Recognition of a molybdopterin synthase sulfur carrier subunit by an antibody Fv

The target was the molybdopterin synthase sulfur carrier subunit of an unclassified Chryseobacterium: MKIKLNYYGKLTEITKKSSEKIDVEEMNVKSLKEKLGELYQSFRDITYQFAENNTMLEDKDVIQSEELDVFPPFSGG

The starting binder was an antibody Fv: VH: QVQLVQSGAEVKKPGSSVKVSCKASGYTFSNNFIHWVRQAPGQGLEWMGVILLVFGFADYNQRFKGRVTITADESTSTAYMELSSLRSEDTAVYYCARLMFRKDDKLYWGQGTLVTVSS VL: DIVMTQTPLSLSVTPGQPASISCRSSRSLLDSAGNPLLHWYLQKPGQSPQLLIYKASKLDIGVPDRFSGSGSGTDFTLKISRVEAEDVGVYYCSQIGKNSLTFGQGTKLEIK

Modelled complex:
């Protein structure tokens, strides 16, 4: 099962790309976070969020779209 | 069709702060990136930061870390850039520029706001 | 961070003569679909920047066809086949990421 991820902010420096398609075993946030932590060590140590159709996803959520946006932790001024 | 209107020119003393506004019309405000770019006299374009209100996302050029704050007010369709601890080298024209989220990659620029920092 | 390097930084051209401006990025600007996310802007005197070319080679609406862009990956070129007086200004290459902008230093074009 493939999901297209669009990376924002400093996440592009971690991945070295603006987007990619990722294979996951299950269409849920927990599985996707586990996969990203396997692909990129830095994702294990930072807080980041997925958005689906203008809605932020929680760790317990099921993914219903084939495309997500990935936002880094909020950076205060 | 899309218009960005910025606040007027300002003269500031070193050590003070400036807050430049950027009012948008003709489109939905919350799902657009609003970027801030400055240009010192005779110099190039320098990206300062961005806000995307619909996701509460903001990010900043590391060179301005700790001095710049970008905010937005959806009810008035206005973005703000505040630069603190002003120095003479902060004298520049400050632009806001809009980029539609998940749409075309064309920037729409405001008219620019001259900020002069002098004693 | 991406660094964009333009050459030359200044160009004086006789009207009717060609001009060429190079832009090099510190890393590839290709997206996952293979599109080069490199754009060219012209800032005429006293004006905000205006788009000329997007995705390395596509002319924005209303841009004369004497402008052209080429390149992919890290090396890009803007060409003007015949420079006219209205082409005076500073040319910037730019990358537009998902949430950031990077600009080259600019190339000032003047008529001699």
């Amino acid at each position: 099962m493939k999901i297209k991820l669009n990376y924002y902010g400093k996440l592009t420096e971690i991945t070295k790309k603006s987007s990619e398609k990722i294979d996951v075993e299950e269409m849920n946030v927990k599985s996707l976070k586990e996969k990203l932590g396997e692909l990129y060590q830095s994702f294990r140590d930072i807080t980041y969020q997925f958005a689906e159709n203008n809605t932020m996803l929680e760790d317990k959520d099921v993914i219903q779209s084939e495309e997500l946006d990935v936002f880094p932790p909020f950076s205060g001024g | 069709q899309v218009q960005l209107v910025q606040s007027g020119a300002e003269v500031k003393k070193p050590g003070s702060s400036v807050k430049v506004s950027c009012k948008a019309s003709g489109y939905t405000f919350s799902n657009n990136f609003i970027h801030w770019v400055r240009q010192a006299p005779g110099q190039g374009l320098e990206w300062m930061g961005v806000i995307l209100l619909v996701f509460g996302f903001a990010d900043y050029n590391q060179r301005f870390k700790g001095r710049v704050t970008i905010t937005a007010d959806e009810s008035t369709s206005t973005a703000y850039m505040e630069l603190s601890s002003l120095r003479s080298e902060d004298t520049a024209v400050y632009y806001c520029a809009r980029l539609m989220f998940r749409k075309d990659d064309k920037l729409y620029w405001g008219q620019g706001t001259l900020v002069t920092v002098s004693s | 961070d991406i660094v964009m390097t333009q050459t030359p930084l200044s160009l004086s051209v006789t009207p009717g003569q060609p001009a060429s401006i190079s832009c090099r990025s510190s890393r590839s600007l290709l997206d996952s679909a293979g599109n080069p996310l490199l754009h060219w802007y012209l800032q005429k005197p006293g004006q905000s920047p205006q788009l000329l070319i997007y995705k390395a080679s596509k002319l924005d609406i209303g841009v004369p066809d004497r402008f052209s862009g080429s390149g992919s990956g890290t090396d890009f070129t803007l060409k003007i086949s015949r420079v006219e007086a209205e082409d005076v200004g500073v040319y910037y290459c730019s990358q537009i990421g998902k949430n950031s902008l990077t600009f080259g230093q600019g190339t000032k074009l003047e008529i001699k």

The site combined strand residues, including Lys4, Tyr8, Ser19, Lys21, Glu67, Asp69 and Phe71, with the helical Lys10, Thr12 and Glu13 and loops bearing Gly9, Ser18, Asn54, Met56 and Phe74. Binder residues are labelled VH or VL, and unlabelled residues belong to the target. Numbering runs sequentially along each chain and follows no antibody scheme. All structures, and the effect of every mutation, were computed rather than measured. Each variant was made from and compared with the best design so far, called the reference.

1. VL K98G removed a lysine side chain from CDR-L3. Its earlier contacts were unknown, because the starting Fv could not be placed reliably on the target. With this mutation included, the binder was predicted to outbind the start, and it became the reference. VL Gly98 lay lightly against Tyr7, Tyr8 and Ser18, suggesting that a long, charged side chain had hindered the loop's approach.

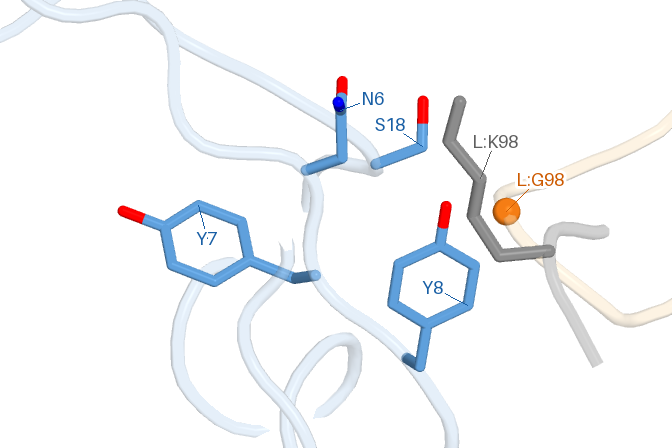
VL K98G beside target Asn6, Tyr7, Tyr8 and Ser18, with the old side chain gray, the new residue orange and target residues blue. Only one of the repeated predictions is pictured each time, with dashes for its possible hydrogen bonds; only those that persist from model to model count as bonds in the text.

2. VL G97V enlarged the neighbouring glycine, which had only grazed Thr12 and Ser18. In predicted binding the variant was improved, and the mutation was kept. VL Val97 packed against Ser18, its small branched side chain probably filling space that glycine had left empty.

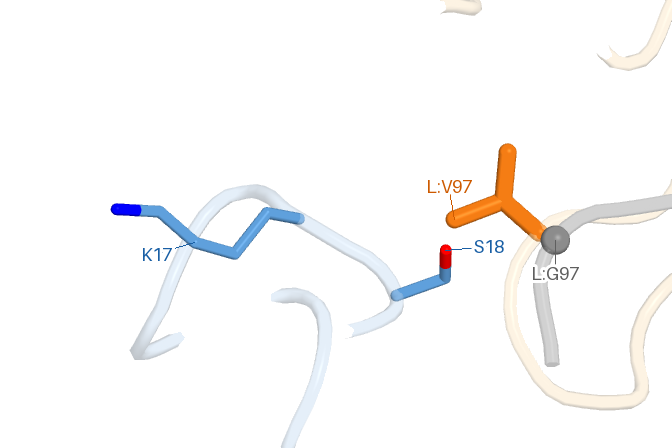
VL G97V beside target Lys17 and Ser18.

3. VL S32A took the hydroxyl from a CDR-L1 serine that lay against Ser19 and Glu20 and hydrogen-bonded to Ser19 through both backbone and side chain. The prediction classed it as roughly affinity-neutral, and the reference stood. VL Ala32 kept the backbone bond and the packing, while VL Arg27 gained a hydrogen bond to the Thr12 backbone. The hydroxyl appeared dispensable, or its loss was offset.

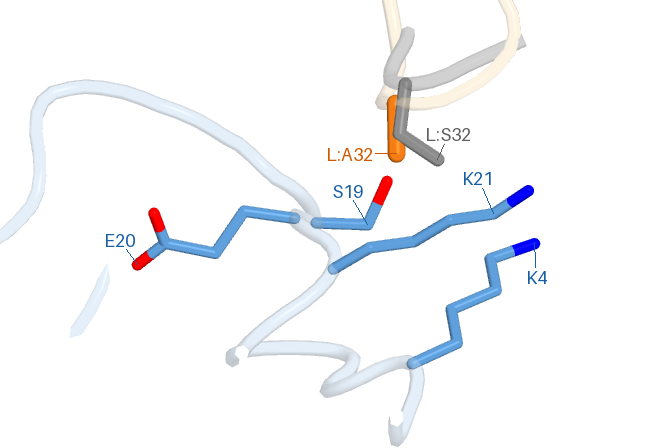
VL S32A with target Lys4, Ser19, Glu20 and Lys21.

4. VH N31S + VL N99L replaced two asparagines. VH Asn31 had brushed target Asn54, and VL Asn99 had rested on Tyr8 while hydrogen-bonding to the Gly9 backbone. With this pair, the modelled binder held the target less firmly, and neither mutation was kept. VH Ser31 made no lasting contact, and VL Leu99 retained only the packing on Tyr8. VH Phe55 also left Phe74 and VH Phe101 left Tyr8, so looser aromatic packing may have contributed.

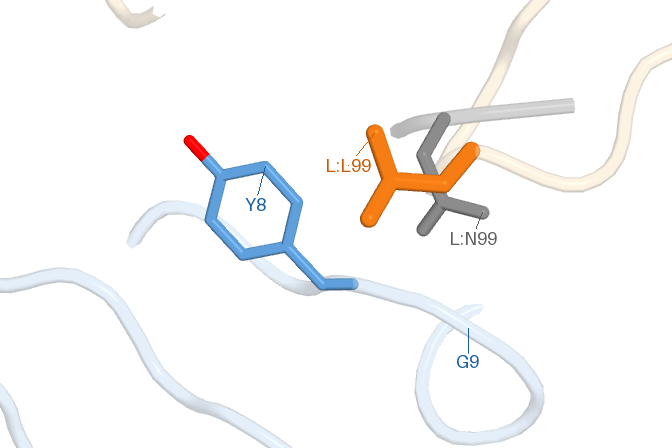
VL N99L beside target Tyr8 and Gly9.

5. VH V54N + G56N + L99Q introduced three amides. In CDR-H2, VH Val54 had packed against target Asn54 and VH Gly56 had skimmed Phe74, while VH Leu99 in CDR-H3 had no regular partner. The computed effect on affinity was beneficial, and all three were carried forward. The new asparagines met the same partners only lightly and VH Gln99 found none, which explained little. Elsewhere, VH Arg102 gained a salt bridge to Glu67, perhaps outweighing the loss of the VL Ser32 backbone bond to Ser19 and of VL Val97 packing on Ser18.

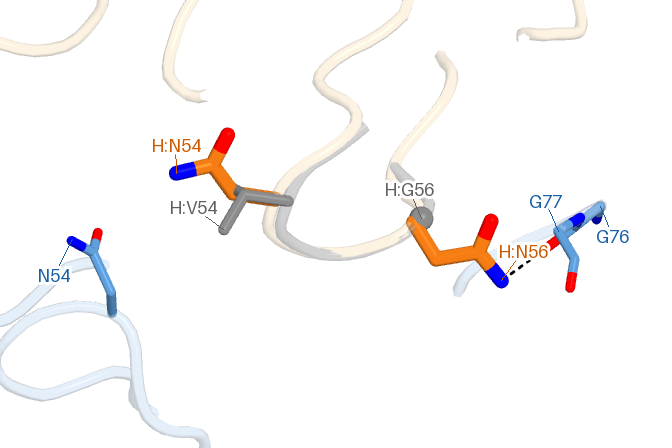
VH V54N + G56N with target Asn54, Gly76 and Gly77.

6. VL A33D put a carboxylate in CDR-L1, where alanine had made no persistent contact. Carrying it, the binder was expected to outbind the reference, and the mutation was adopted. VL Asp33 formed salt bridges with Lys4 and Lys21, while VL Ser32 settled against Ser19 and VL Val97 returned to Ser18. Charge complementarity with the two strand lysines was the likely source of the gain.

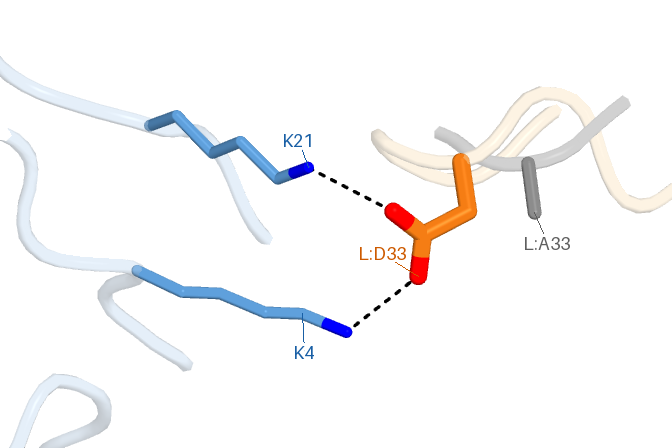
VL A33D with target Lys4 and Lys21.

7. VH F55M + VL D33T changed that lysine-paired aspartate together with a CDR-H2 phenylalanine that covered Ala51, Asn54, Met56 and Phe71. Predicted binding was impaired, and the variant was dropped. VH Met55 no longer reached Ala51, VL Thr33 lost the salt bridges, and a hydrogen bond between VH Asn54 and target Asn54 disappeared. The missing charge was a probable cause, given variant 6, although replacing a broad ring with a flexible chain may also have mattered.

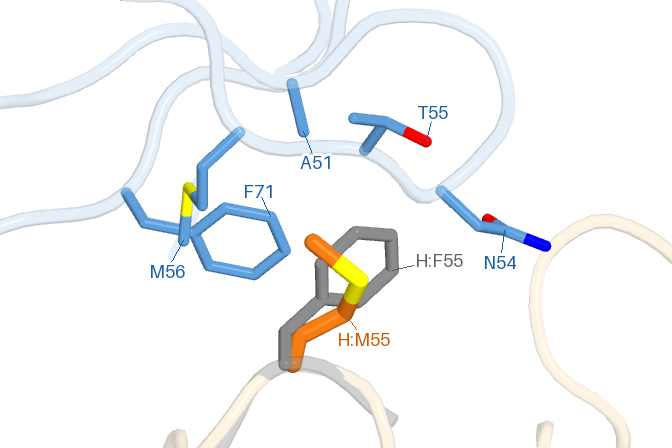
VH F55M against target Ala51, Asn54, Met56 and Phe71.

8. VH F55K + F101I replaced the same ring and a CDR-H3 phenylalanine that lay on Tyr8 and Asp69. The pair was computed to be strongly affinity-reducing and was discarded. VH Lys55 kept target Asn54 and Met56 but lost Ala51 and Phe71, and VH Ile101 kept only Tyr8. A charge on a largely nonpolar patch and reduced aromatic packing were both plausible costs, but they could not be separated.

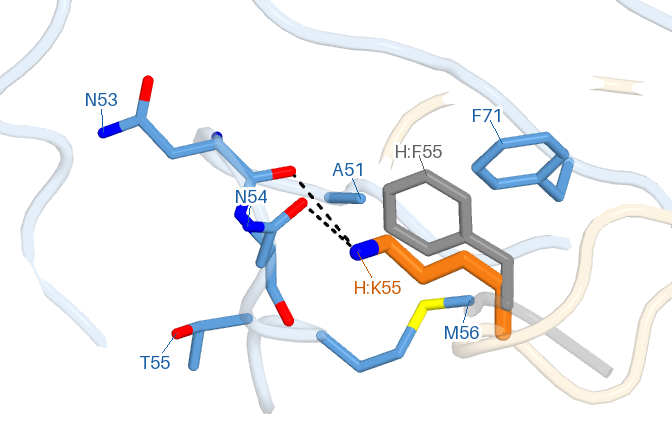
VH F55K against target Ala51, Asn53, Asn54, Met56 and Phe71.

9. VH F33Y + VH R102K + VL R27N altered three loops. VH Phe33 had leaned on Tyr8, VH Arg102 had packed and formed salt bridges with Glu67 and Asp69, and VL Arg27 had lain against the like-charged Lys16. With these mutations, the binder was predicted to hold the target far less firmly, and the reference remained. No reliable pose emerged, so contacts could not explain the result. The two VH exchanges looked conservative, but tyrosine adds a hydroxyl that needs a partner, and lysine lacks arginine's broad hydrogen-bonding edge.

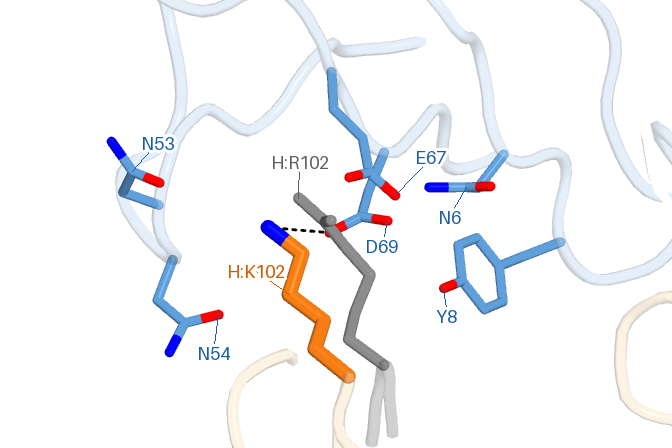
VH R102K with target Asn6, Tyr8, Glu67 and Asp69.

10. VL S32H + G98K enlarged the serine bonded to Ser19 and restored lysine where glycine had grazed Tyr7, Tyr8, Thr12 and Ser18. The expected effect on affinity was severely detrimental, and both were rejected. VL His32 preserved the Ser19 contacts, and VL Lys98 pressed on Tyr8 and Thr12. Although VH Phe101 reached Phe71, VL Val97 left Ser18, VH Arg102 lost its packing on Asp69, and VH Asn54 lost its hydrogen bond. Together with variant 1, this pointed toward the lysine, whose bulk may have displaced other contacts.

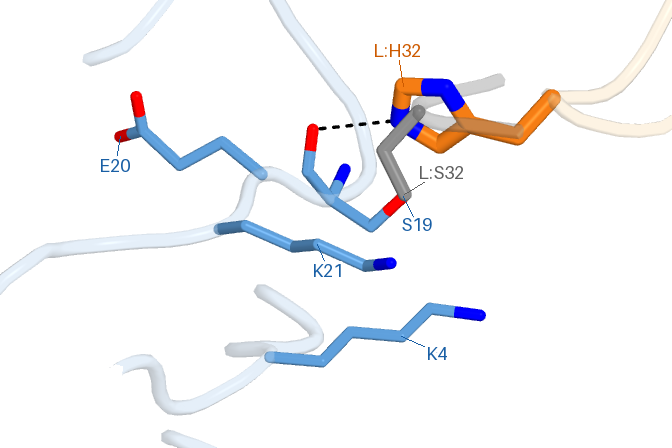
VL S32H with target Lys4, Ser19, Glu20 and Lys21.

11. VH R102N + VL L37F exchanged the arginine bridging Glu67 and Asp69 and a CDR-L1 leucine with no stable target contact. With both present, the binder was predicted to underperform the reference, which was retained. VH Asn102 merely brushed Asn53, Asn54 and Asp69, and VL Phe37 found no partner. Losing the positive charge at the acidic patch probably cost more than was recovered elsewhere, including through a new salt bridge from VL Asp31 to Lys4.

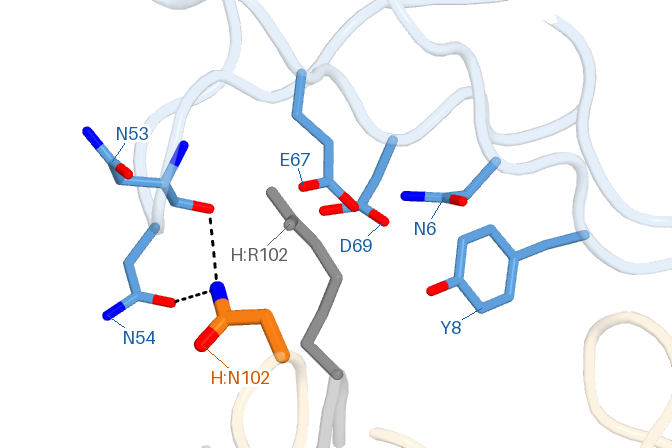
VH R102N with target Asn53, Asn54, Glu67 and Asp69.

12. VH F101L + VL G98A + VL N99D changed three residues around Tyr8. VH Phe101 had packed on it and on Asp69, VL Gly98 had touched it lightly, and VL Asn99 had rested on it while bonding to the Gly9 backbone. In modelled binding the variant was impaired, and it was set aside. All three new residues packed on Tyr8 and VL Asp99 kept the Gly9 bond, but VH Leu101 missed Asp69 and VH Asn54 lost its hydrogen bond. The lost ring, added methyl or new charge could each have been responsible.

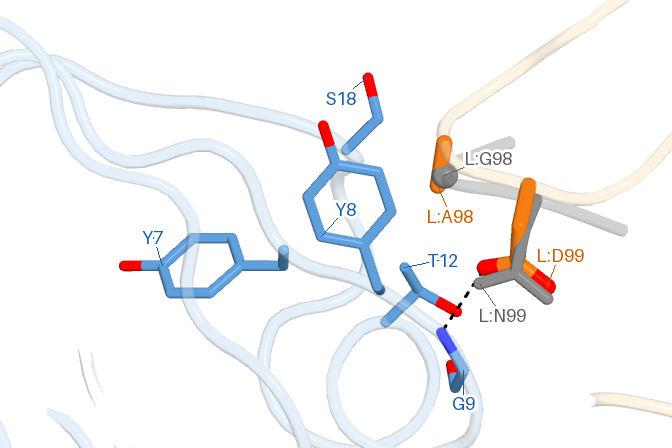
VL G98A + N99D with target Tyr7, Tyr8, Gly9, Thr12 and Ser18.

13. VH F101L + VL D31N + VL S32I again replaced the ring on Tyr8 and Asp69, along with an aspartate lacking a regular partner and the serine bonded to Ser19. The prediction marked the set as strongly affinity-reducing, and it was not kept. VH Leu101 held both partners this time, and VL Asn31 grazed Ser18 and Ser19. VL Ile32 spread over Ser19, Glu20 and Lys21 without a hydrogen bond, while VL Asp33 lost its bridge to Lys4 and VL Val97 left Ser18. A disturbed CDR-L1 fit seemed likely, though no mutation was isolated.

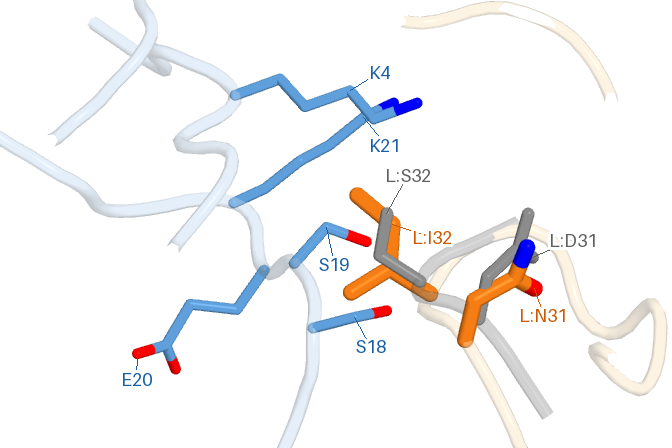
VL D31N + S32I with target Lys4, Ser18, Ser19, Glu20 and Lys21.

14. VH A58L + VL S32A enlarged a CDR-H2 alanine that had no lasting contact and again trimmed the serine on Ser19. With this pair, the modelled binder held the target more firmly and became the reference. VH Leu58 skimmed the tail from Phe74 to Gly77, and VL Ala32 lay on Ser19 and Glu20 with a backbone bond to Ser19. VH Phe101 reached Phe71, the VL Asp1 backbone bonded to Glu13, and VL Gly98 replaced VL Asn99 in bonding to the Gly9 backbone, though VH Asn54 and VH Arg102 gave up some contact. The earlier neutrality of VL S32A hinted that the leucine mattered, but the background had since changed.

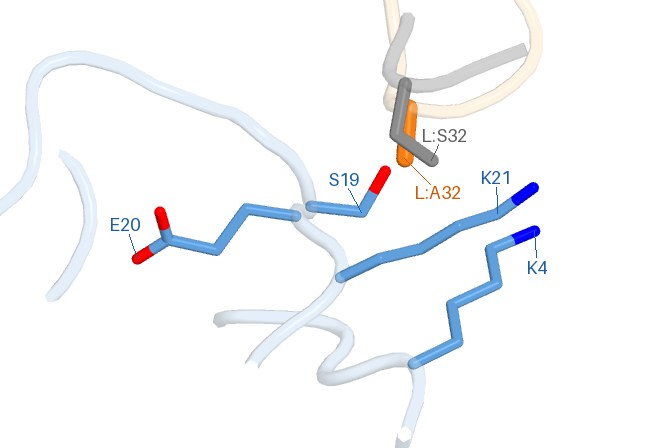
VL S32A beside target Lys4, Ser19, Glu20 and Lys21.

15. VH R102T + VL L37I replaced the arginine paired with Glu67 and Asp69 and a leucine that now just reached Ser18. The predicted effect on affinity was detrimental, and the reference stood. Neither new side chain engaged the target consistently. VH Lys103 took up a salt bridge to Glu67 but apparently could not stand in for an arginine spanning both acids. VL contacts with Glu13 and Lys16 were also lost.

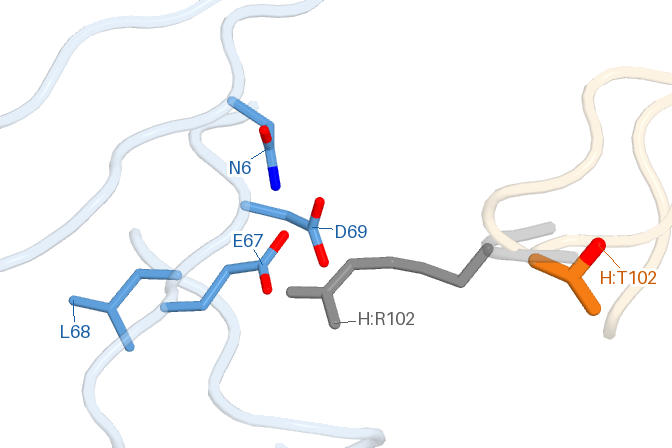
VH R102T with target Asn6, Glu67, Leu68 and Asp69.

16. VH F33Y + VL N99E altered two residues that rested on Tyr8. With both included, the binder was expected to fall far short of the reference, and they were discarded. VH Tyr33 stayed on Tyr8, but VL Glu99 shifted to Gly9 and Lys10, made a backbone bond to Thr12 and came close to Glu13. VL Gly98 lost its bond to Gly9, and VL Val97 left Thr12. Repulsion from Glu13 may have unsettled CDR-L3, although VH F33Y, shared with variant 9, also remained suspect.

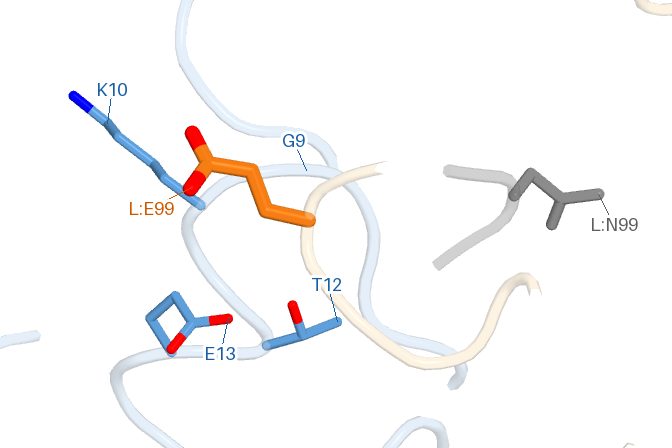
VL N99E with target Gly9, Lys10, Thr12 and Glu13, the old binder superimposed on the new pose.

17. VH N31L + VL I96D changed a CDR-H1 asparagine in slight contact with target Asn54 and a CDR-L3 isoleucine with no steady partner. Predicted binding was improved, and both were kept. VH Leu31 packed against target Asn54, whose backbone gained a hydrogen bond from VH Asn54, while VL Asp96 remained unengaged. A closer fit around this target loop was a plausible reason, but an indirect contribution from the aspartate could not be excluded.

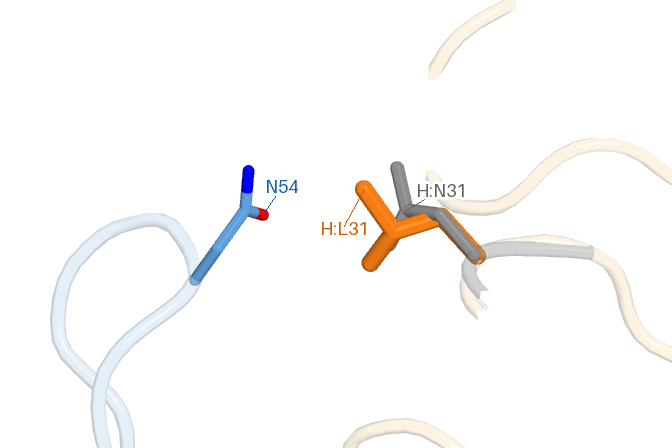
VH N31L beside target Asn54.

Variant 17 was the best design overall, with a confidently modelled interface and predicted binding far better than that of the start. It carried VH N31L + V54N + G56N + A58L + L99Q and VL S32A + A33D + I96D + G97V + K98G.

Its sequence was: VH: QVQLVQSGAEVKKPGSSVKVSCKASGYTFSLNFIHWVRQAPGQGLEWMGVILLNFNFLDYNQRFKGRVTITADESTSTAYMELSSLRSEDTAVYYCARQMFRKDDKLYWGQGTLVTVSS VL: DIVMTQTPLSLSVTPGQPASISCRSSRSLLDADGNPLLHWYLQKPGQSPQLLIYKASKLDIGVPDRFSGSGSGTDFTLKISRVEAEDVGVYYCSQDVGNSLTFGQGTKLEIK

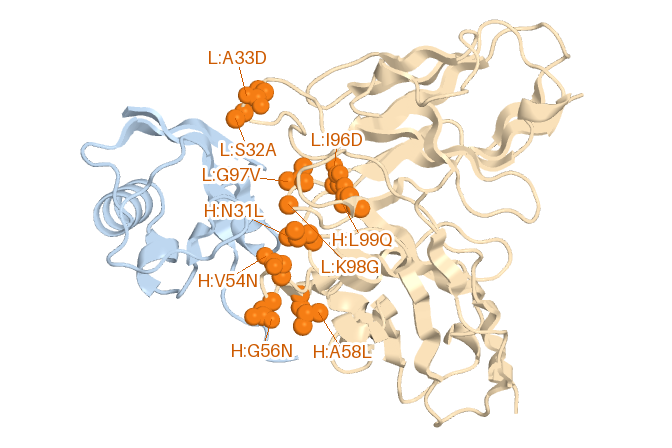
The whole final complex, with the target pale blue, the binder pale orange and side chains that differ from the start as orange spheres.

The predictions favored an aromatic centre flanked by complementary charges. VH Phe33, Phe57 and Phe101 gathered on target Tyr8, and VH Leu52, Phe55, Phe57 and Phe101 on target Phe71. Among the charges, the favored arrangement was an aspartate at VL 33 for Lys4 and Lys21 and an arginine at VH 102 for Glu67 and Asp69. VH Asp59 also paired with Lys10, but was never varied. Near Gly9, Ser18 and Ser19, small residues were preferred: glycine at VL 98, valine at VL 97, and alanine or serine at VL 32. Leucines at VH 31 and 58 and asparagines at VH 54 and 56 accompanied gains without being tested alone.

The predictions disfavored variants that replaced VH Phe33, Phe55, Phe101 or Arg102, removed the charge at VL 33, put bulk at VL 32 or 98, or exchanged VL Asn99 for leucine or an acid. Most of those cautions rested on combined mutations. The preferences for VL Gly98, VL Val97 and VL Asp33 were the best supported, since each came from a single change.